# Mutating a minibinder against a Pseudomonas LysR family regulator

The target, a LysR family transcriptional regulator from Pseudomonas (possibly just one domain of it): MKDLDDLAAFAVLHDLGSFTRAAERLGCSKGQLSKRIGVLEQKLGVTLLHRTTRRLSLTAAGAALLPEAQALLVQAERARQAVARLQERAEGRVRVTLPVSLGG

The starting binder, 84 residues long: SNMLTIVISKSADGKFAVIELQLYVDGRLVRKYRSDIPLSKKGEVSSETIRRHILRAARKIRVPITERNLRIFVAAVADYVANN

Nothing here is measured: every structure and outcome is a prediction.

At the start, the site is the target's stretch from Gly92 to Leu102. The binder's first strand lies alongside it, with Asn2, Leu4, Ile6 and Ile8 making backbone hydrogen bonds to target Val100, Leu98, Val96 and Val94, respectively. Ile72, Phe73 and Tyr80, on the binder's second helix, cover hydrophobic side chains of that stretch.

Each trial mutates the best binder so far, called the reference.

## Trial 1

For the binder carrying Met3→Gly/Ile8→Val/Phe73→Tyr/Ala76→Gln, predicted association is disfavored relative to the reference. No reliable pose emerges. Met3 lies against target Thr97, Leu98 and Pro99, and glycine gives up that side chain while favoring strands less. Valine shortens the contact with target Val94, and the helix mutations put polar groups near target Val96. Any of these could contribute.

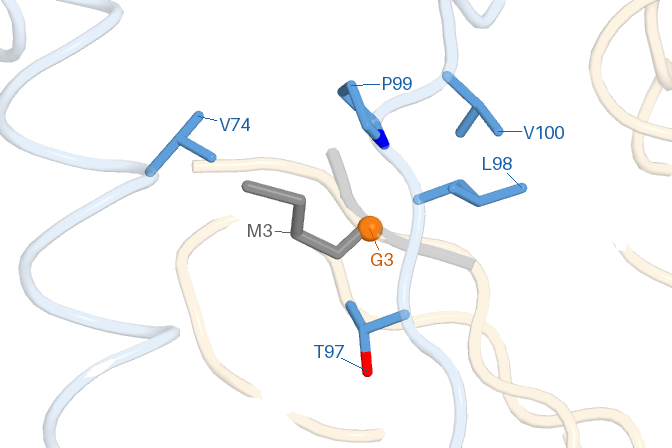
Met3→Gly laid onto the reference pose near target Thr97, Leu98 and Pro99, with the old side chain gray, the new residue orange and the target blue. The close-ups each come from a single predicted structure, whose polar contacts are dashed; the discussion ignores those that don't recur across predictions.

## Trial 2

With Ile6→Tyr/Ile8→Met, predicted binding worsens, and the complex cannot be placed with confidence. Both isoleucines belong to the strand pairing, opposite target Val96 and Val94. Their β-branched side chains favor an extended backbone, and the longer replacements may fit less neatly.

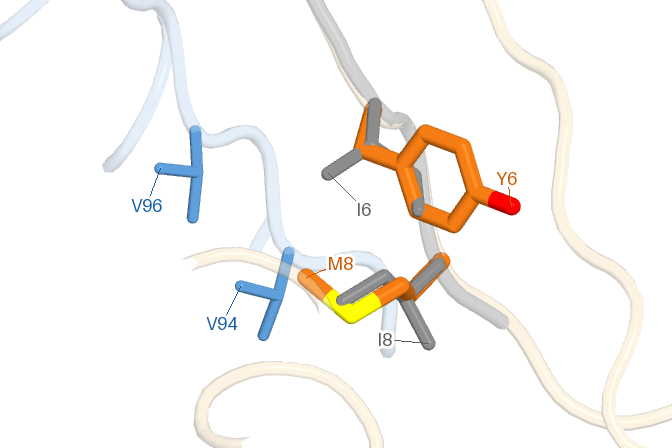
Ile6→Tyr/Ile8→Met laid onto the reference pose beside target Val94 and Val96.

## Trial 3

When Glu20→Tyr/Gln22→His/Leu29→Met/Lys32→Phe is modeled, the complex is stabilized. Of these positions on the binder's second and third strands, only Gln22 previously has a steady contact, a hydrogen bond to target Arg95.

Now they all engage a target helix. Tyr20 rests against its Glu77 and Arg80, while His22 hydrogen-bonds to Glu77 and touches Gln81. Met29 meets Glu77 and Arg78, bonding to the latter through its own backbone, and Phe32 covers Leu73, Val74 and Glu77. Binder Tyr24 also gains a hydrogen bond to target Arg85.

Replacing charged side chains with aromatic rings plausibly lets the sheet bury this second surface, though no single mutation can claim the credit. This becomes the reference.

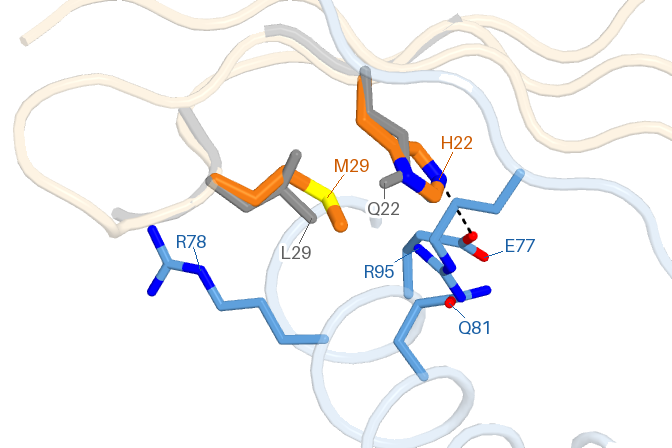
Gln22→His/Leu29→Met, with the old binder laid onto the new pose, near target Glu77, Arg78, Gln81 and Arg95.

## Trial 4

In the model, His22→Lys/Phe32→Ser seems strongly unfavorable to binding. No dependable pose remains. Lysine could in principle pair with target Glu77, as His22 does, but serine is much too small to replace the ring over target Leu73 and Val74.

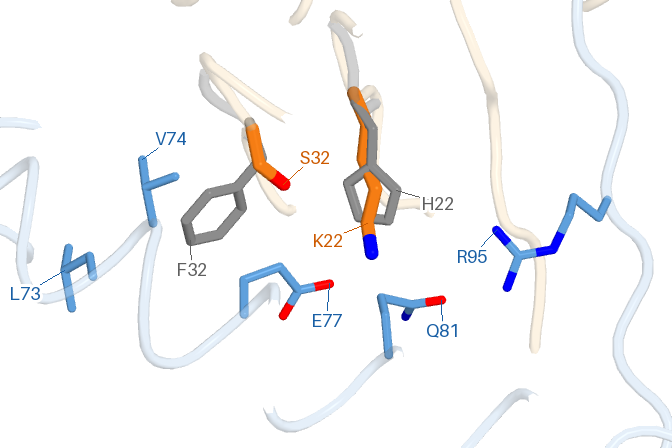
His22→Lys/Phe32→Ser laid onto the reference pose near target Leu73, Val74, Glu77 and Gln81.

## Trial 5

For the binder carrying Thr5→Ser/Leu23→Ile, predicted association is favored over the reference. Ser5, on the first strand, keeps the hydrogen bond to target Thr97 but gives up threonine's contact with target Arg95. Ile23 touches target Leu102 just as leucine does, and binder Asn69 loses its hydrogen bond to the backbone of target Pro99.

The contacts don't explain the gain, although isoleucine's preference for strands may help. Both mutations carry forward.

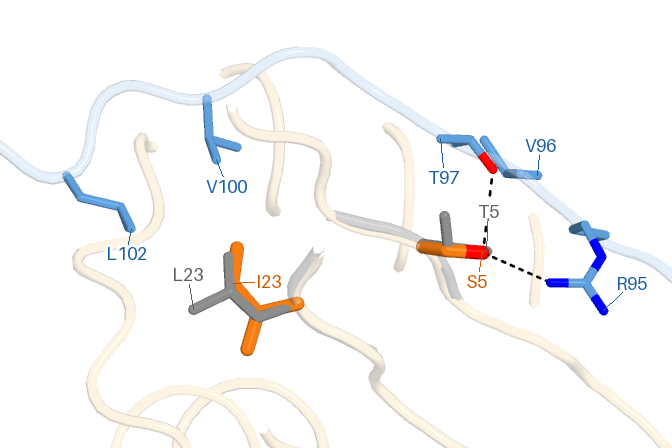
Thr5→Ser/Leu23→Ile near target Arg95, Thr97 and Leu102.

## Trial 6

Next comes Val25→Leu/Arg28→Asn/Asp36→Glu/Tyr80→Ala, and predicted binding worsens sharply. Position 25 only grazes target Leu102 either way. Asn28 removes a like charge beside target Arg78, but also most of the contact. Glu36 loses aspartate's salt bridge to target Arg25, and binder Arg34 loses its backbone hydrogen bond to that residue. Ala80 still touches target Val94, with much less side chain to offer. The cost may be spread over several places.

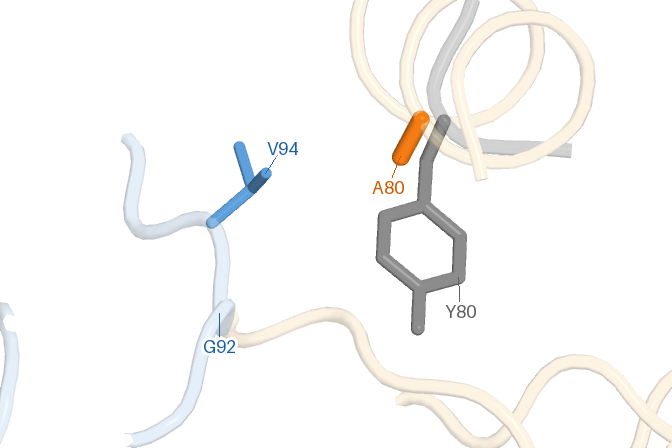
Tyr80→Ala beside target Gly92 and Val94.

## Trial 7

When Leu4→Phe/Ile8→Arg is modeled, the complex is greatly destabilized. Both positions keep their backbone pairing, and Arg8 adds a hydrogen bond to the backbone of target Val94. However, binder Asn2 loses contact with target Leu102, and binder Ile6 with target Val96. Bulkier side chains may disturb the close fit along the strand, with arginine also bringing charge to a hydrophobic spot.

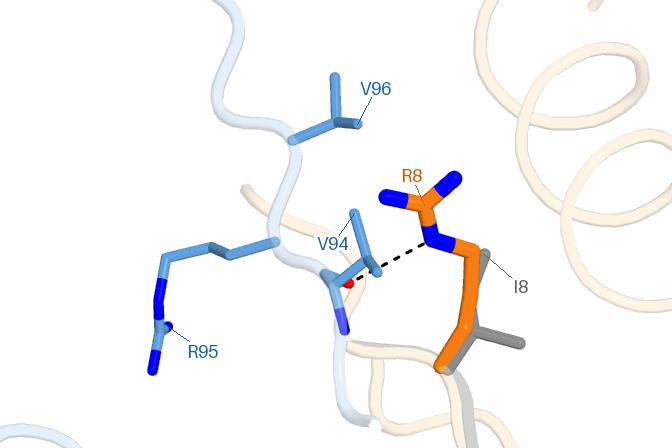
Ile8→Arg near target Val94, Arg95 and Val96.

## Trial 8

Placed in the reference, Asn2→Glu/Leu4→Met appears unfavorable to predicted binding. The backbone bonds survive, and Met4 touches target Val100 as leucine does. Glu2, however, no longer reaches target Leu102, perhaps because a carboxylate prefers solvent. Binder Asn69 regains its bond to target Pro99, without rescuing the design.

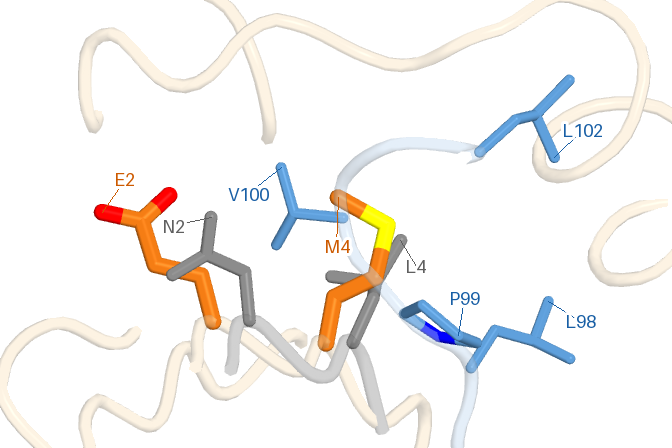
Asn2→Glu/Leu4→Met near target Leu98, Val100 and Leu102.

## Trial 9

For the binder carrying Tyr20→Arg/Phe32→Gln, predicted association is heavily disfavored, and no pose is trustworthy. Both rings facing the target helix are gone. Arginine might complement target Glu77, but it would also sit near target Arg80, and glutamine is a polar substitute over target Leu73 and Val74.

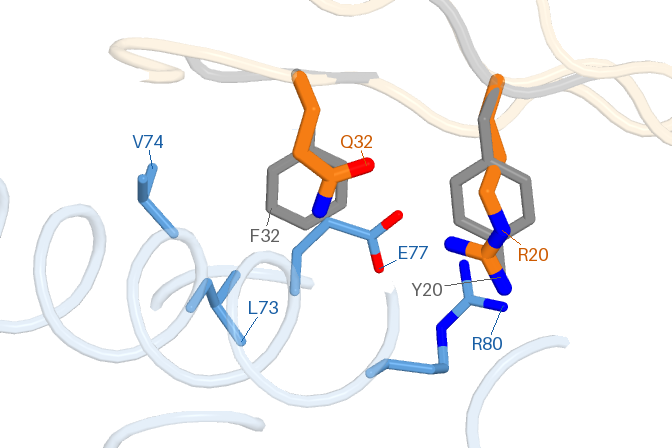
Tyr20→Arg/Phe32→Gln laid onto the reference pose near target Leu73, Val74, Glu77 and Arg80.

## Trial 10

With Asn2→Leu/Arg34→Tyr, predicted binding worsens considerably. Leu2 keeps its hold on target Val100 but loses Leu102, so charge alone is unlikely to explain the same loss with glutamate. Tyr34, on the third strand, removes a like charge beside target Arg25 and hydrogen-bonds to it. Yet the backbone bond from position 34 disappears, as does binder Asp36's salt bridge, which may outweigh the relief.

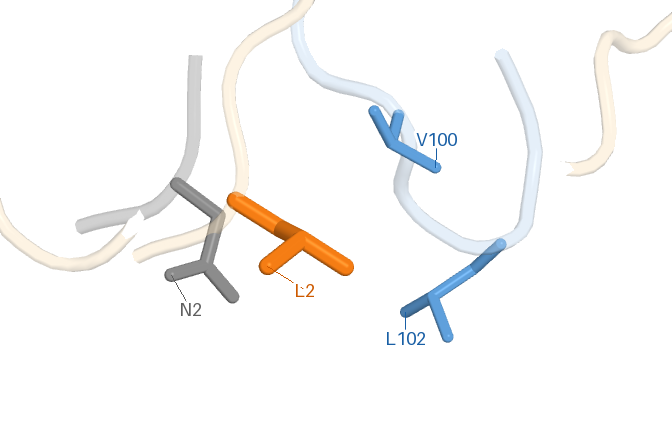
Asn2→Leu beside target Val100 and Leu102.

## Trial 11

When Val30→Lys/Tyr33→Asn is modeled, the complex is about as stable as before. Position 30 only brushes target Val74 and Arg78 with either side chain. Asn33 trades the ring's contact with target Asp15 and Leu16 for a hydrogen bond to Asp15, and binder Lys60 gains a salt bridge to that aspartate. Polar contacts may be compensating for lost packing. The reference stays.

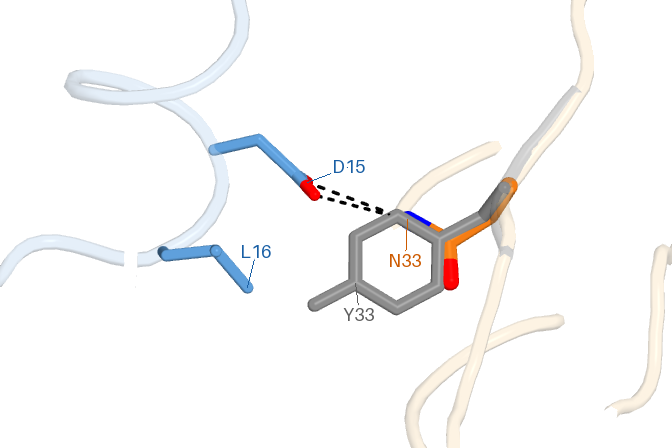
Tyr33→Asn beside target Asp15 and Leu16.

## Trial 12

In the model, Met29→Leu/Phe32→Pro seems highly unfavorable to binding, leaving no convincing pose. Leucine reverts a position where methionine lies along target Glu77 and Arg78. Proline removes the ring over target Leu73 and Val74 and, lacking an amide hydrogen, probably disrupts the binder's third strand too.

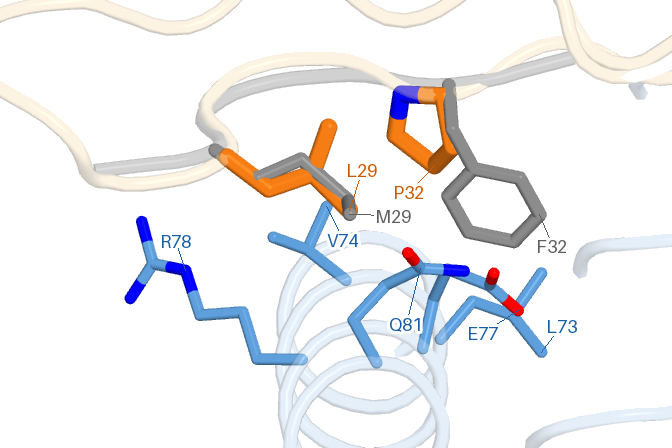
Met29→Leu/Phe32→Pro laid onto the reference pose near target Leu73, Val74, Glu77 and Arg78.

## Trial 13

For the binder carrying Leu4→Trp/Ser5→Tyr/Ile8→Leu/Ile72→Phe, predicted association is strongly disfavored. Again the pose is unresolved. Large rings replace the residues touching target Val100, Thr97 and Leu98, while Leu8 gives up β-branching beside target Val94. Crowding of the paired strands is a reasonable guess.

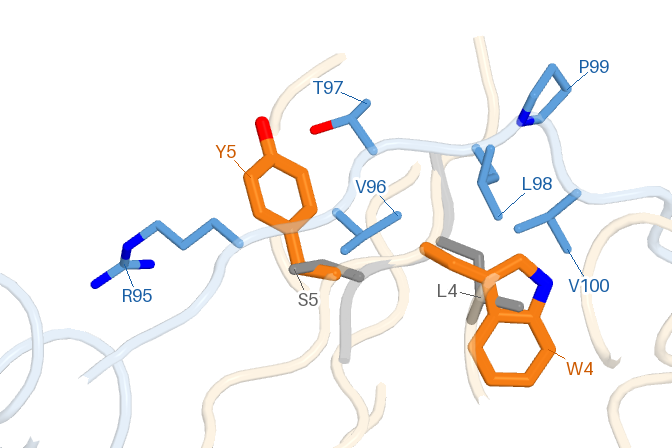
Leu4→Trp/Ser5→Tyr laid onto the reference pose along target Arg95 to Val100.

## Trial 14

With Asp36→Glu/Lys60→Asp, predicted binding worsens greatly. Asp60, on the binder's first helix, swaps a hydrogen bond to the backbone of target Asp15 for contact with target Leu16 and a salt bridge to target Arg21. Meanwhile, Glu36 and binder Arg34 both let go of target Arg25. As in trial 6, glutamate fails to keep aspartate's salt bridge, suggesting that length matters as well as charge.

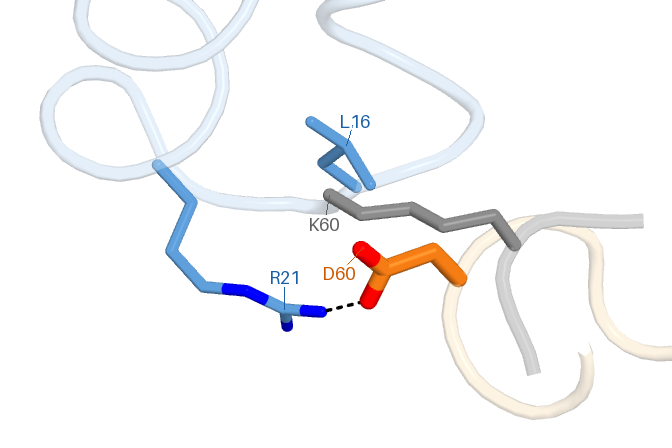
Lys60→Asp, with the old binder laid onto the new pose, near target Leu16 and Arg21.

## Trial 15

When Tyr20→Glu/Phe32→Pro is modeled, the complex is severely destabilized. Neither new residue keeps a steady contact, and binder His22 loses target Glu77 and Gln81. Binder Tyr24 now bonds to target Arg95. The sheet appears to release much of the helix, and Glu20 could add repulsion from target Glu77.

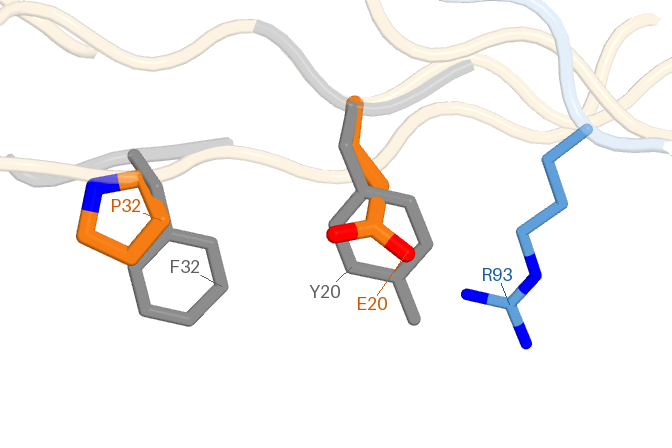
Tyr20→Glu/Phe32→Pro, with the old binder laid onto the new pose and target Arg93 drawn.

## Trial 16

Placed in the reference, Leu4→Lys/Ile23→Met looks unfavorable to predicted binding. Lys4 keeps the strand pairing, adds side-chain contact with target Leu98 and hydrogen-bonds to the backbone of target Pro99. But Met23 and binder Asn2 both lose target Leu102. Uncovering that leucine while placing a charge among hydrophobic residues may cost more than the new contacts return.

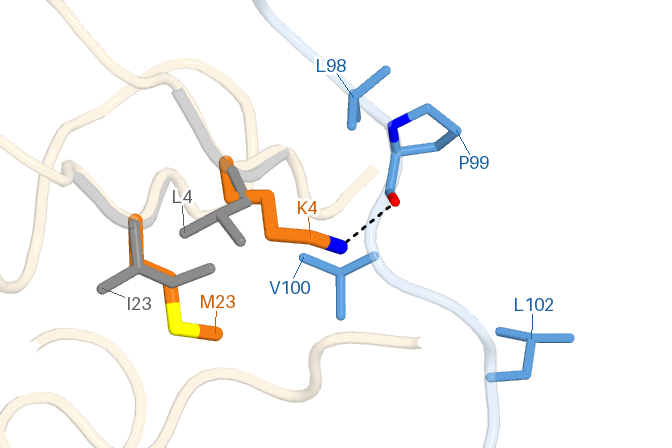
Leu4→Lys/Ile23→Met near target Leu98, Pro99, Val100 and Leu102.

## Trial 17

For the binder carrying Ser9→Glu/Tyr33→Phe, predicted association is favored over the reference. On the first strand, Glu9 turns a simple contact with target Arg93 into a salt bridge. Phe33 stays against target Asp15 and Leu16, so tyrosine's hydroxyl looks dispensable. Binder Val7 also reaches Arg93, and binder Tyr80 bonds to the backbone of target Gly92, although binder Arg56 approaches the like charge of target Arg21.

The salt bridge is an attractive explanation, but it isn't tested alone. This becomes the reference.

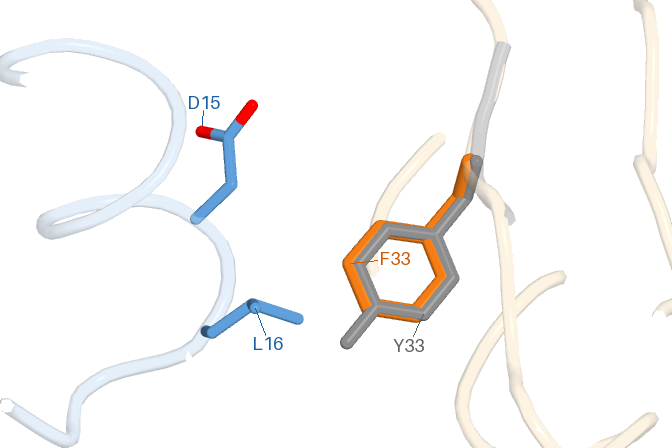
Tyr33→Phe beside target Asp15 and Leu16.

## Trial 18

With Tyr20→Asn/Phe32→Pro, predicted binding worsens sharply. Both positions lose their contacts with the target helix, binder His22 releases target Glu77 and Gln81, and binder Tyr24 releases target Arg85. Since neutral asparagine fares much like glutamate in trial 15, the missing rings or the proline seem likelier causes than charge repulsion.

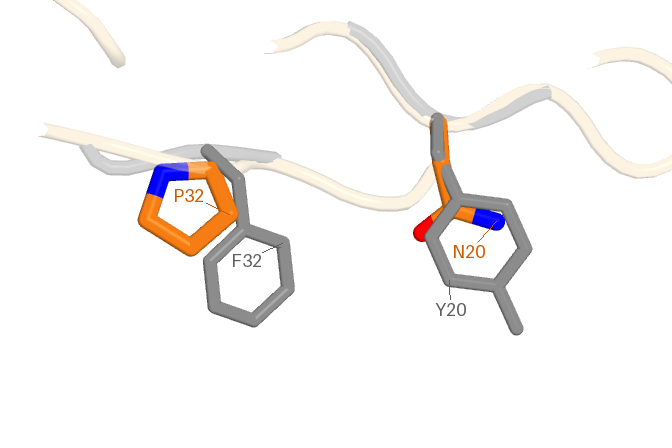
Tyr20→Asn/Phe32→Pro, with the old binder laid onto the new pose and no target residue close enough to draw.

## The final design

The best design comes from trial 17: SNMLSIVIEKSADGKFAVIYLHIYVDGRMVRFFRSDIPLSKKGEVSSETIRRHILRAARKIRVPITERNLRIFVAAVADYVANN

It carries Thr5→Ser/Ser9→Glu/Glu20→Tyr/Gln22→His/Leu23→Ile/Leu29→Met/Lys32→Phe/Tyr33→Phe. Its predicted binding is far better than the starting binder's, and its interface is modeled with confidence.

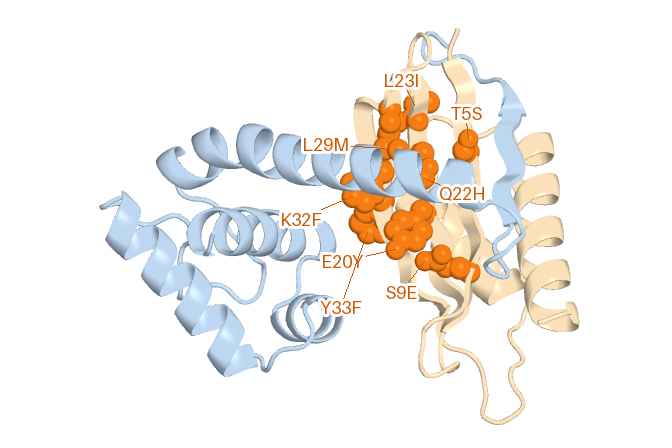
The whole final complex, with the target pale blue, the binder pale orange and side chains that differ from the start as orange spheres.

## What this target wants

Mutations always come in groups here, so preferences at single positions are inferences.

Along target Val94 to Val100, the predictions favor a paired strand with compact aliphatic side chains: binder Leu4, Ile6 and Ile8. Every variant replacing one of these fares worse in the model, even when it adds hydrogen bonds. Binder Asn2 and Ile23 cover target Leu102, and Ile72, Phe73 and Tyr80 cover the strand's hydrophobic face. Small, polar Ser5 suits target Thr97, and acidic Glu9 complements target Arg93.

Against the target helix from Leu73 to Arg85, they favor aromatic rings at binder positions 20 and 32, supported by His22, Tyr24 and Met29. Every variant that drops Phe32 is predicted to bind far worse.

At target Arg25, they favor the short acid Asp36 alongside Arg34, despite the latter's like charge. Binder positions 30 and 33 look more forgiving.

The predictions argue against bulky or charged replacements at binder positions 4, 6 and 8, proline or polar residues at 32, and lengthening Asp36 to glutamate.